# Designing a minibinder against a DUF4893 protein

The target was a DUF4893 domain-containing protein from Alphaproteobacteria, and the sequence used may represent one domain of it. Its binding site combined a β-strand, the face of a neighbouring helix and the surrounding loops.

Target sequence: MGSAALLLALLIGAAPPQSEDYTVLPPDMAAGLLKQCSRATPKPGESGWTPGKDDIARLEARIPGFLALAAELTSWDAKSRSELKDAPKGWLRQYVGIVRGGKRFIYGNFLPAKHGDWGEWRTEPMIVCDGGPVFFGLEYDVEKDRITDLAFNGSIA

Starting minibinder, 72 residues: LSDEKRPFRIILVEVPDEDSDNGDIIYYLIIKIGDDVYIYRQNRKTGRFLPYNEAAPPLTEKKQELLTEAAR

In silico complex, binder last:
Amino acid sequence: MGSAALLLALLIGAAPPQSEDYTVLPPDMAAGLLKQCSRATPKPGESGWTPGKDDIARLEARIPGFLALAAELTSWDAKSRSELKDAPKGWLRQYVGIVRGGKRFIYGNFLPAKHGDWGEWRTEPMIVCDGGPVFFGLEYDVEKDRITDLAFNGSIA
Amino acid sequence: LSDEKRPFRIILVEVPDEDSDNGDIIYYLIIKIGDDVYIYRQNRKTGRFLPYNEAAPPLTEKKQELLTEAAR
């Protein structure tokens, strides 16, 4: 097997474009994505919806400010602050649209991209029961243009 | 042990002010670390978040500033 053939195969089978390191899961997967085991999650809704690209862009614009708040409120150590300061850059992000109380929300599950072997993360909810605060989730209120819920995984010894 | 390994959650809760005739919203900030809960309530006149339950320490000015921006 020549090196050129391996490089072409890797490029063809490589991860999707880096500018789109997120996926929008079908709405019927919201219940599964919300069943995280190392953090609390928002309640499920009565129905779902499919966020568009602009909905995700508005959500992601709010992440750095909310993480700065979280860092101040939690007294994170310097390592955790450093690892999370550039979010969502460096994370694979799974989003799902939820309608709850007649209002549209987007829930996001965030996986550190460094691992690189998250399997079918574009099509399946990923559940990590450990790992600490580099694994987190958040919920965005579309109408209010605001993150309203942010939770970080714990660690199990 | 200050156990940074416990799950951590920040929630902004909106409660309609039923005494308001213009649809005002009162915000609560709820911080959960494991089983520990710290609750802050927005003072509607000043916009500042003040301790609501006994466990919650006062917020520093930096925290008030970040929270106000997050609640915009």
């Amino acid at each position: 097997m020549g090196s050129a053939a391996l490089l072409l195969a890797l490029l063809i089978g490589a991860a999707p474009p880096q500018s789109e390191d997120y996926t929008v899961l079908p709405p019927d997967m919201a219940a599964g994505l919300l069943k995280q085991c190392s953090r609390a999650t928002p309640k499920p809704g009565e129905s779902g919806w499919t966020p568009g690209k602009d909905d995700i862009a508005r959500l992601e614009a709010r992440i750095p400010g909310f993480l700065a708040l979280a860092a101040e409120l939690t007294s994170w150590d310097a390592k955790s602050r450093s690892e999370l300061k550039d979010a969502p850059k460096g994370w694979l992000r799974q989003y799902v649209g939820i309608v709850r109380g007649g209002k549209r929300f987007i829930y996001g599950n965030f996986l550190p991209a460094k691992h690189g072997d998250w399997g079918e993360w574009r099509t399946e909810p990923m559940i990590v029961c450990d790992g600490g605060p580099v694994f987190f989730g958040l919920e965005y209120d579309v109408e209010k243009d605001r993150i309203t819920d942010l939770a970080f995984n714990g660690s199990i010894a | 042990l200050s156990d940074e390994k416990r799950p951590f959650r920040i929630i902004l809760v909106e409660v309609p002010d039923e005494d308001s005739d213009n649809g005002d919203i009162i915000y609560y900030l709820i911080i959960k670390i494991g089983d520990d809960v710290y609750i802050y309530r927005q003072n509607r006149k000043t916009g500042r978040f003040l301790p609501y339950n006994e466990a919650a320490p006062p917020l520093t000015e930096k925290k008030q500033e970040l929270l106000t921006e997050a609640a915009r």

All structures and binding effects here were predicted from computer-generated interfaces, not measured.

In the starting model, the binder's first strand paired with the target's strand through backbone hydrogen bonds to target T148, L150 and F152, while its helix lay against target F66 to L73. Each variant was compared with the baseline, the best design up to that point.

## 1. L66H

Predicted binding after L66H was worse than that of the baseline. In the binder's helix, L66 had rested against target A68, L69 and E72, whereas histidine found no stable partner. Its polar ring probably suited this largely nonpolar patch less well.

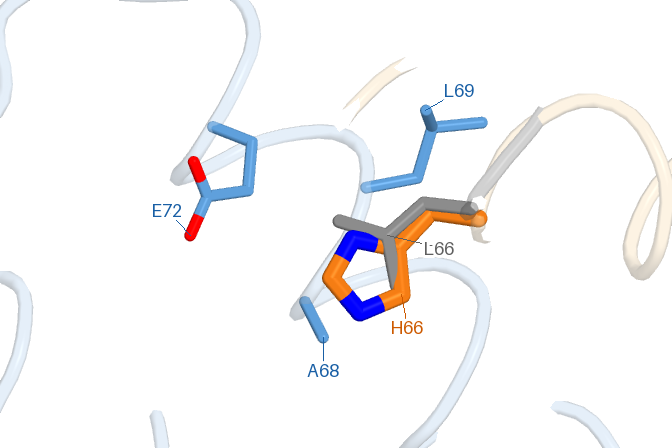
L66H near target A68, L69 and E72, with the old side chain gray, the new one orange and target residues blue. Only one of the repeated predictions is pictured each time, with dashes for its possible hydrogen bonds; the text goes by what most predictions agree on, which may be fewer bonds.

## 2. K5H + R9Y + L66Y

Following K5H + R9Y + L66Y, predicted binding was sharply reduced. Binder K5, in a loop, had shared a backbone hydrogen bond with target S155, strand residue R9 had formed a salt bridge with target D149, and L66 had met the target helix. The variant could not be placed reliably on the target, and no single substitution could be blamed.

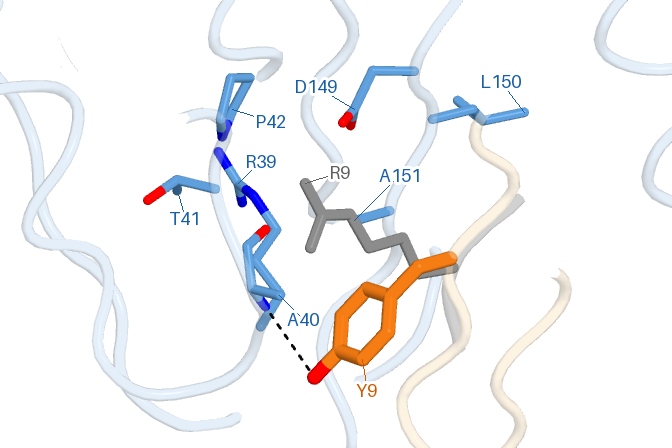
R9Y with nearby target residues, including A40, D149 and A151.

## 3. L67E

What L67E did, basically, was greatly reduce modelled binding. The binder's helical leucine had touched target L69, but glutamate kept no lasting contact. The binder shifted, and its K5 lost the backbone bond to target S155. A charge was probably poorly tolerated between the two helices.

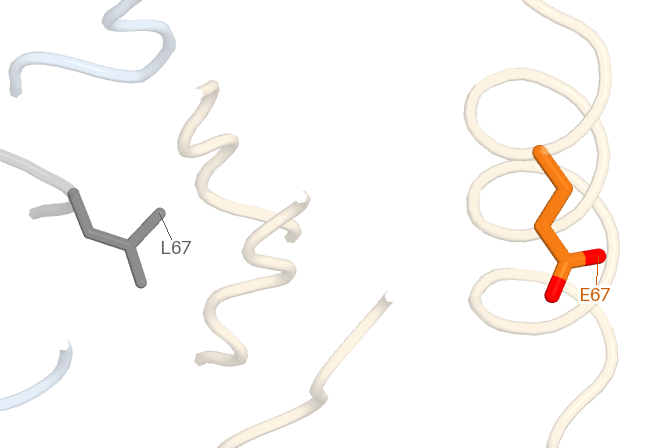
L67E, with the old binder laid onto the new pose.

## 4. A70E

Adding A70E was expected to make binding little different. Binder A70, in the helix, had touched target F66. Glutamate kept that contact, reached target G65 and L69, and hydrogen-bonded through its backbone to target R146. The cost of partly burying a charge may have offset these gains. The starting design remained the baseline.

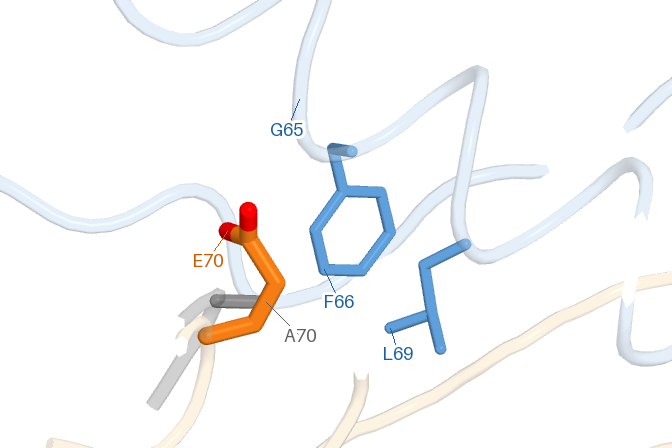
Binder A70E beside target G65, F66 and L69.

## 5. L66F

Computed binding after L66F was far worse than that of the baseline. Like histidine, phenylalanine lost the leucine's contacts with target A68, L69 and E72. Since a nonpolar ring also fared badly, this helix position appeared to depend on shape as well as hydrophobicity.

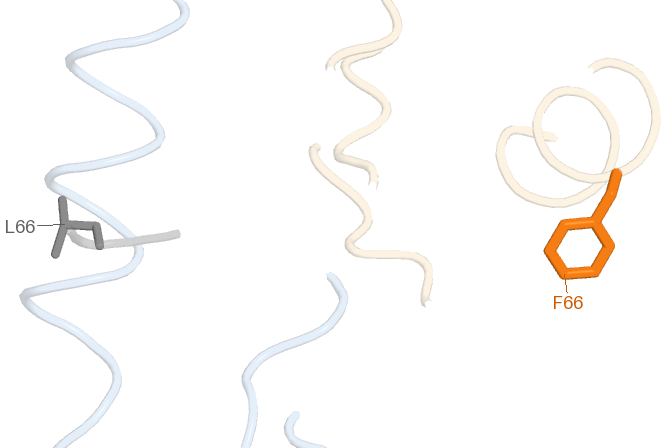
L66F, with the old binder superimposed on the new pose.

## 6. I33D

Following I33D, predicted binding was enhanced. Isoleucine, on the binder's second strand, had made no persistent target contact, whereas aspartate hydrogen-bonded to target S75. Binder K5 also gained contact with target P133, and binder F8 with target W76. Giving the serine a polar partner may have helped seat this target loop. I33D was carried forward.

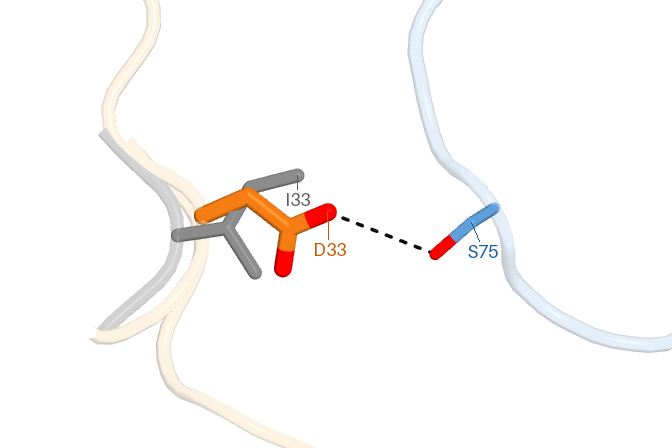
I33D beside target S75.

## 7. K62Y

In essence, K62Y left predicted binding as it was and was not kept. Tyrosine still lay against target E72, but the salt bridge made by the binder's helical lysine was gone. Either that charge pair contributed little or the ring's packing made up for it.

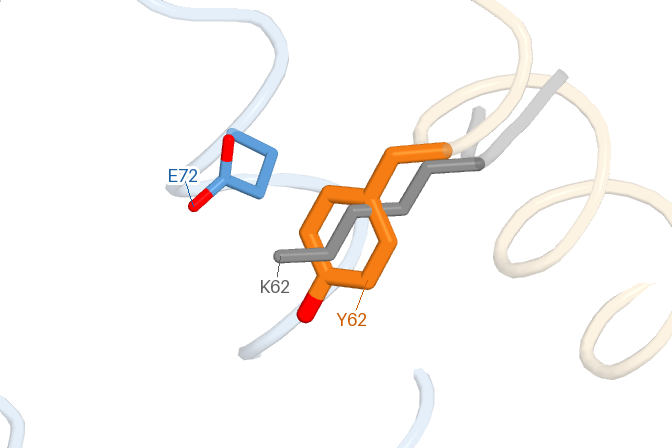
K62Y beside target E72.

## 8. E14D + Y27E + L59V

Adding E14D + Y27E + L59V made no clear difference to computed binding. On the binder's first strand, D14 preserved the glutamate's salt bridges to target K144 and R146. On the second, E27 formed a salt bridge with R146, which tyrosine had only grazed. Loop residue V59 lost a marginal contact with target L73. Gains and losses may have cancelled, and the baseline stood.

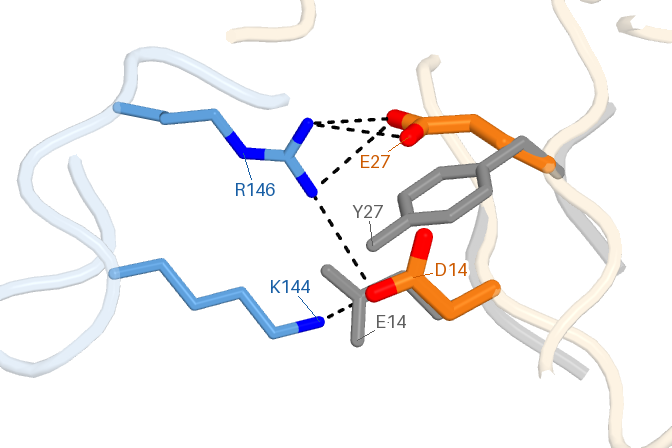
E14D and Y27E with target K144 and R146.

## 9. R9I

Predicted binding after R9I was much worse than that of the baseline. Binder R9 had lain against target A40 and A151 and paired its charge with target D149. Isoleucine retained only the A151 contact. Although isoleucine generally suits strands, this position seemed to need arginine's reach, its charge or both.

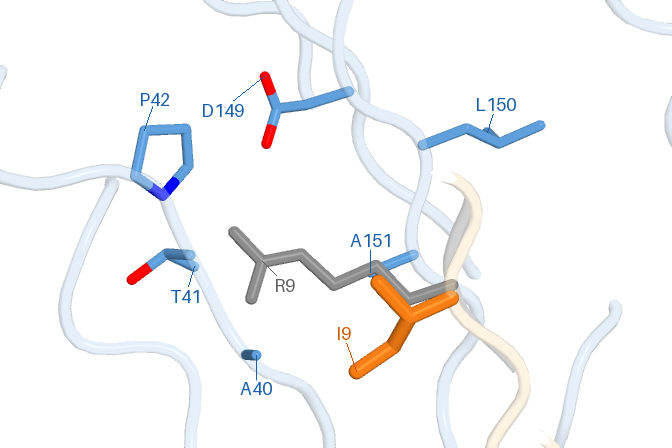
R9I with surrounding target residues, including A40, D149 and A151.

## 10. Y27F

Following Y27F, modelled binding was enhanced. The binder's tyrosine had only brushed target R146, while phenylalanine settled against it. Removing the hydroxyl plausibly let the ring fit more closely along the arginine, a common partner for aromatic side chains. Y27F joined I33D in the baseline.

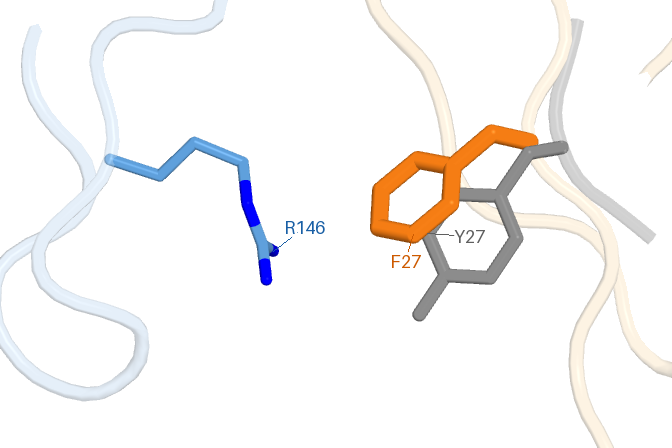
Y27F beside target R146.

## 11. F8N + E14I + L59F

The net effect of F8N + E14I + L59F was to reduce predicted binding severely. On the binder's first strand, F8 had nestled among target L73, T74, W76 and F152. Asparagine kept the backbone bond to F152 and added a hydrogen bond to the backbone of target S75, but packed only against T74.

Binder I14 gave up the salt bridges to target K144 and R146, while binder F59 made fuller contact with target L73. Lost aromatic packing and lost charge pairing were both plausible causes, which this variant could not separate.

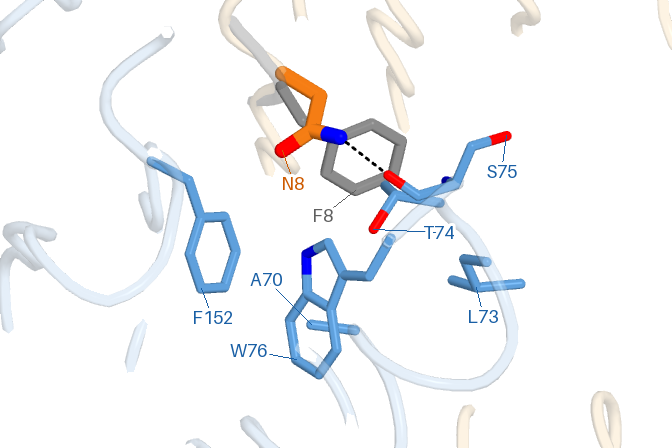
F8N among target residues including L73, T74, S75, W76 and F152.

## 12. A71T

Adding A71T was expected to leave binding about the same. At the end of the binder's helix, both residues hydrogen-bonded to target R146 through the backbone, which probably explained why the side chain mattered little. The baseline was unchanged.

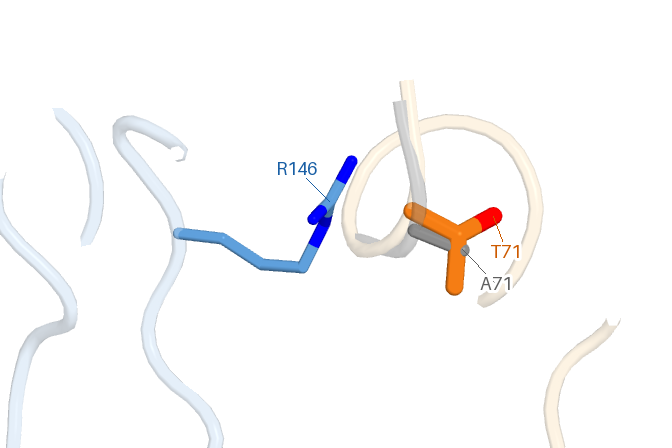
A71T beside target R146.

## 13. Y28K + A70V + A71T

Computed binding after Y28K + A70V + A71T was better than that of the baseline. Binder position 28, on the second strand, had no stable target contact before or after. Binder V70 kept the contact with target F66, and T71 the backbone bond to target R146. Elsewhere, binder L12 regained target F66 while leaving R146, and binder V13 reached target T148.

Valine may have filled the space beside F66 better, but its effect was not isolated, and the contacts did not explain any role for K28. All three substitutions were carried forward.

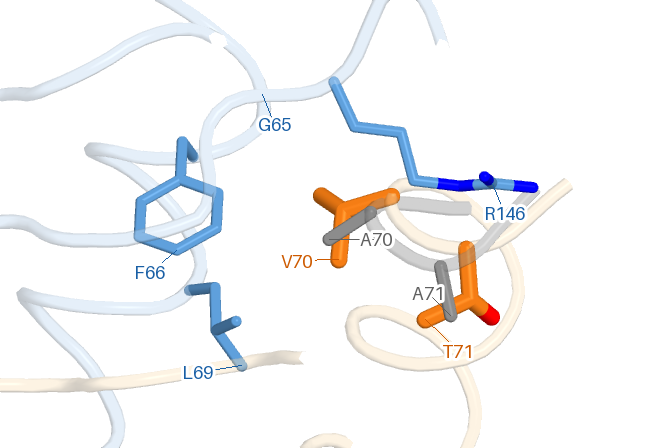
Binder A70V and A71T with target G65, F66, L69 and R146.

## 14. E4L

Following E4L, predicted binding was essentially unaltered. In the binder's N-terminal loop, glutamate had skimmed target S155 and A157, whereas leucine leaned on target I156. A nonpolar contact so near two chain ends may have been too mobile to add much. E4L was not retained.

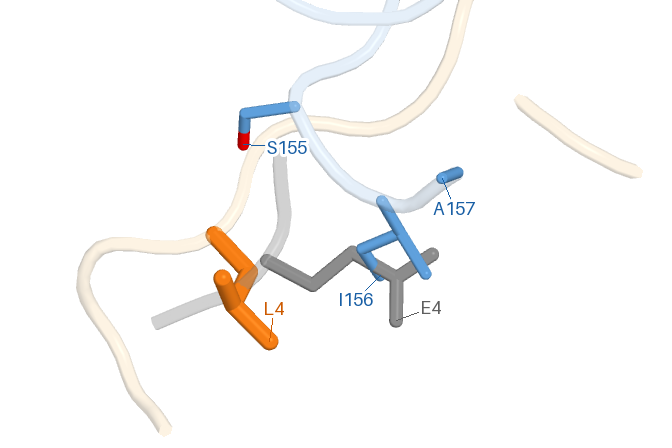
E4L near target S155, I156 and A157.

## 15. K5Y + T71I + R72K

Taken together, K5Y + T71I + R72K left modelled binding about where it was. Binder Y5 preserved the lysine's contact with target P133 and its backbone bonds to target S155. Binder I71 kept the backbone bond to target R146, while the terminal K72 lost its own and only grazed that residue. Reliance on the backbone probably made these positions tolerant. None of the three was kept.

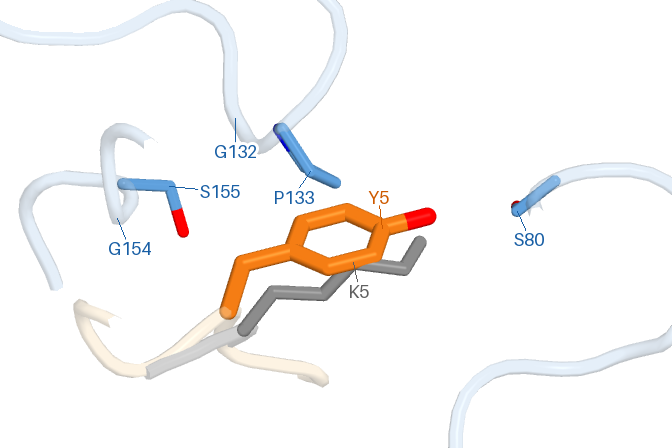
K5Y with nearby target residues, including P133, G154 and S155.

## 16. R72K

Adding R72K alone was predicted to make no appreciable difference to binding. Here the binder's terminal lysine maintained the backbone hydrogen bond to target R146, consistent with an interaction that did not require arginine's side chain. The baseline stood.

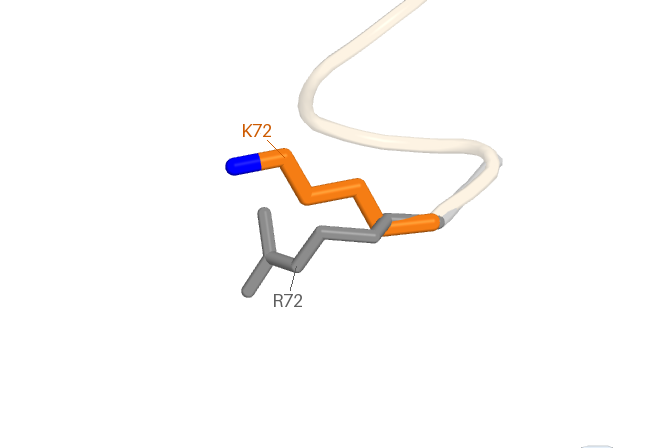
R72K in close-up.

## The best design and what the target wanted

The best design was variant 13, which carried Y27F + Y28K + I33D + A70V + A71T. Its predicted binding was far better than that of the start, and its interface was modelled with confidence.

Final sequence: LSDEKRPFRIILVEVPDEDSDNGDIIFKLIIKDGDDVYIYRQNRKTGRFLPYNEAAPPLTEKKQELLTEVTR

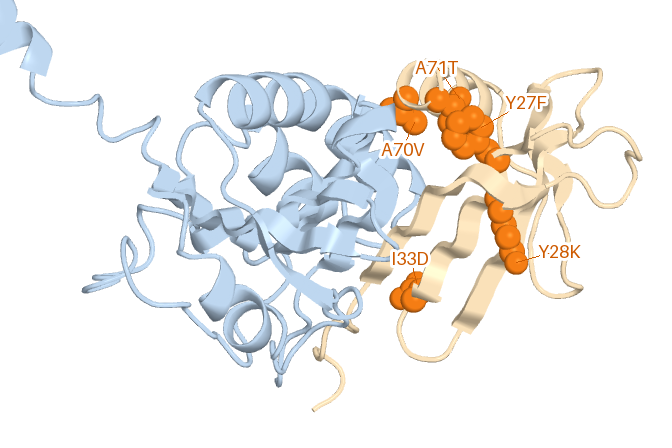
The whole final complex, with the target pale blue, the binder pale orange and side chains that differ from the start as orange spheres.

The predictions favored a binder that paired a strand with the target's strand and laid a helix against its helix. Along the binder strand, aromatic F8 and aliphatic I10 and L12 covered nonpolar surface around target F66, L73 and F152. Long, positive R9 met target D149, and acidic E14 met target K144 and R146, although F8 and E14 were changed only alongside other residues. In the binder helix, the predictions favored leucines at 66 and 67 against target L69, with valine at 70 as part of a favorable combination. On the second strand, they favored phenylalanine at 27 against target R146 and aspartate at 33 beside target S75.

Binder positions 4, 5, 62, 71 and 72 each tolerated some substitution. The changes to avoid, according to the predictions, were a ring at binder position 66, a negative charge at 67, a shorter nonpolar side chain at 9, and the combined loss of the aromatic ring at 8 and the acid at 14.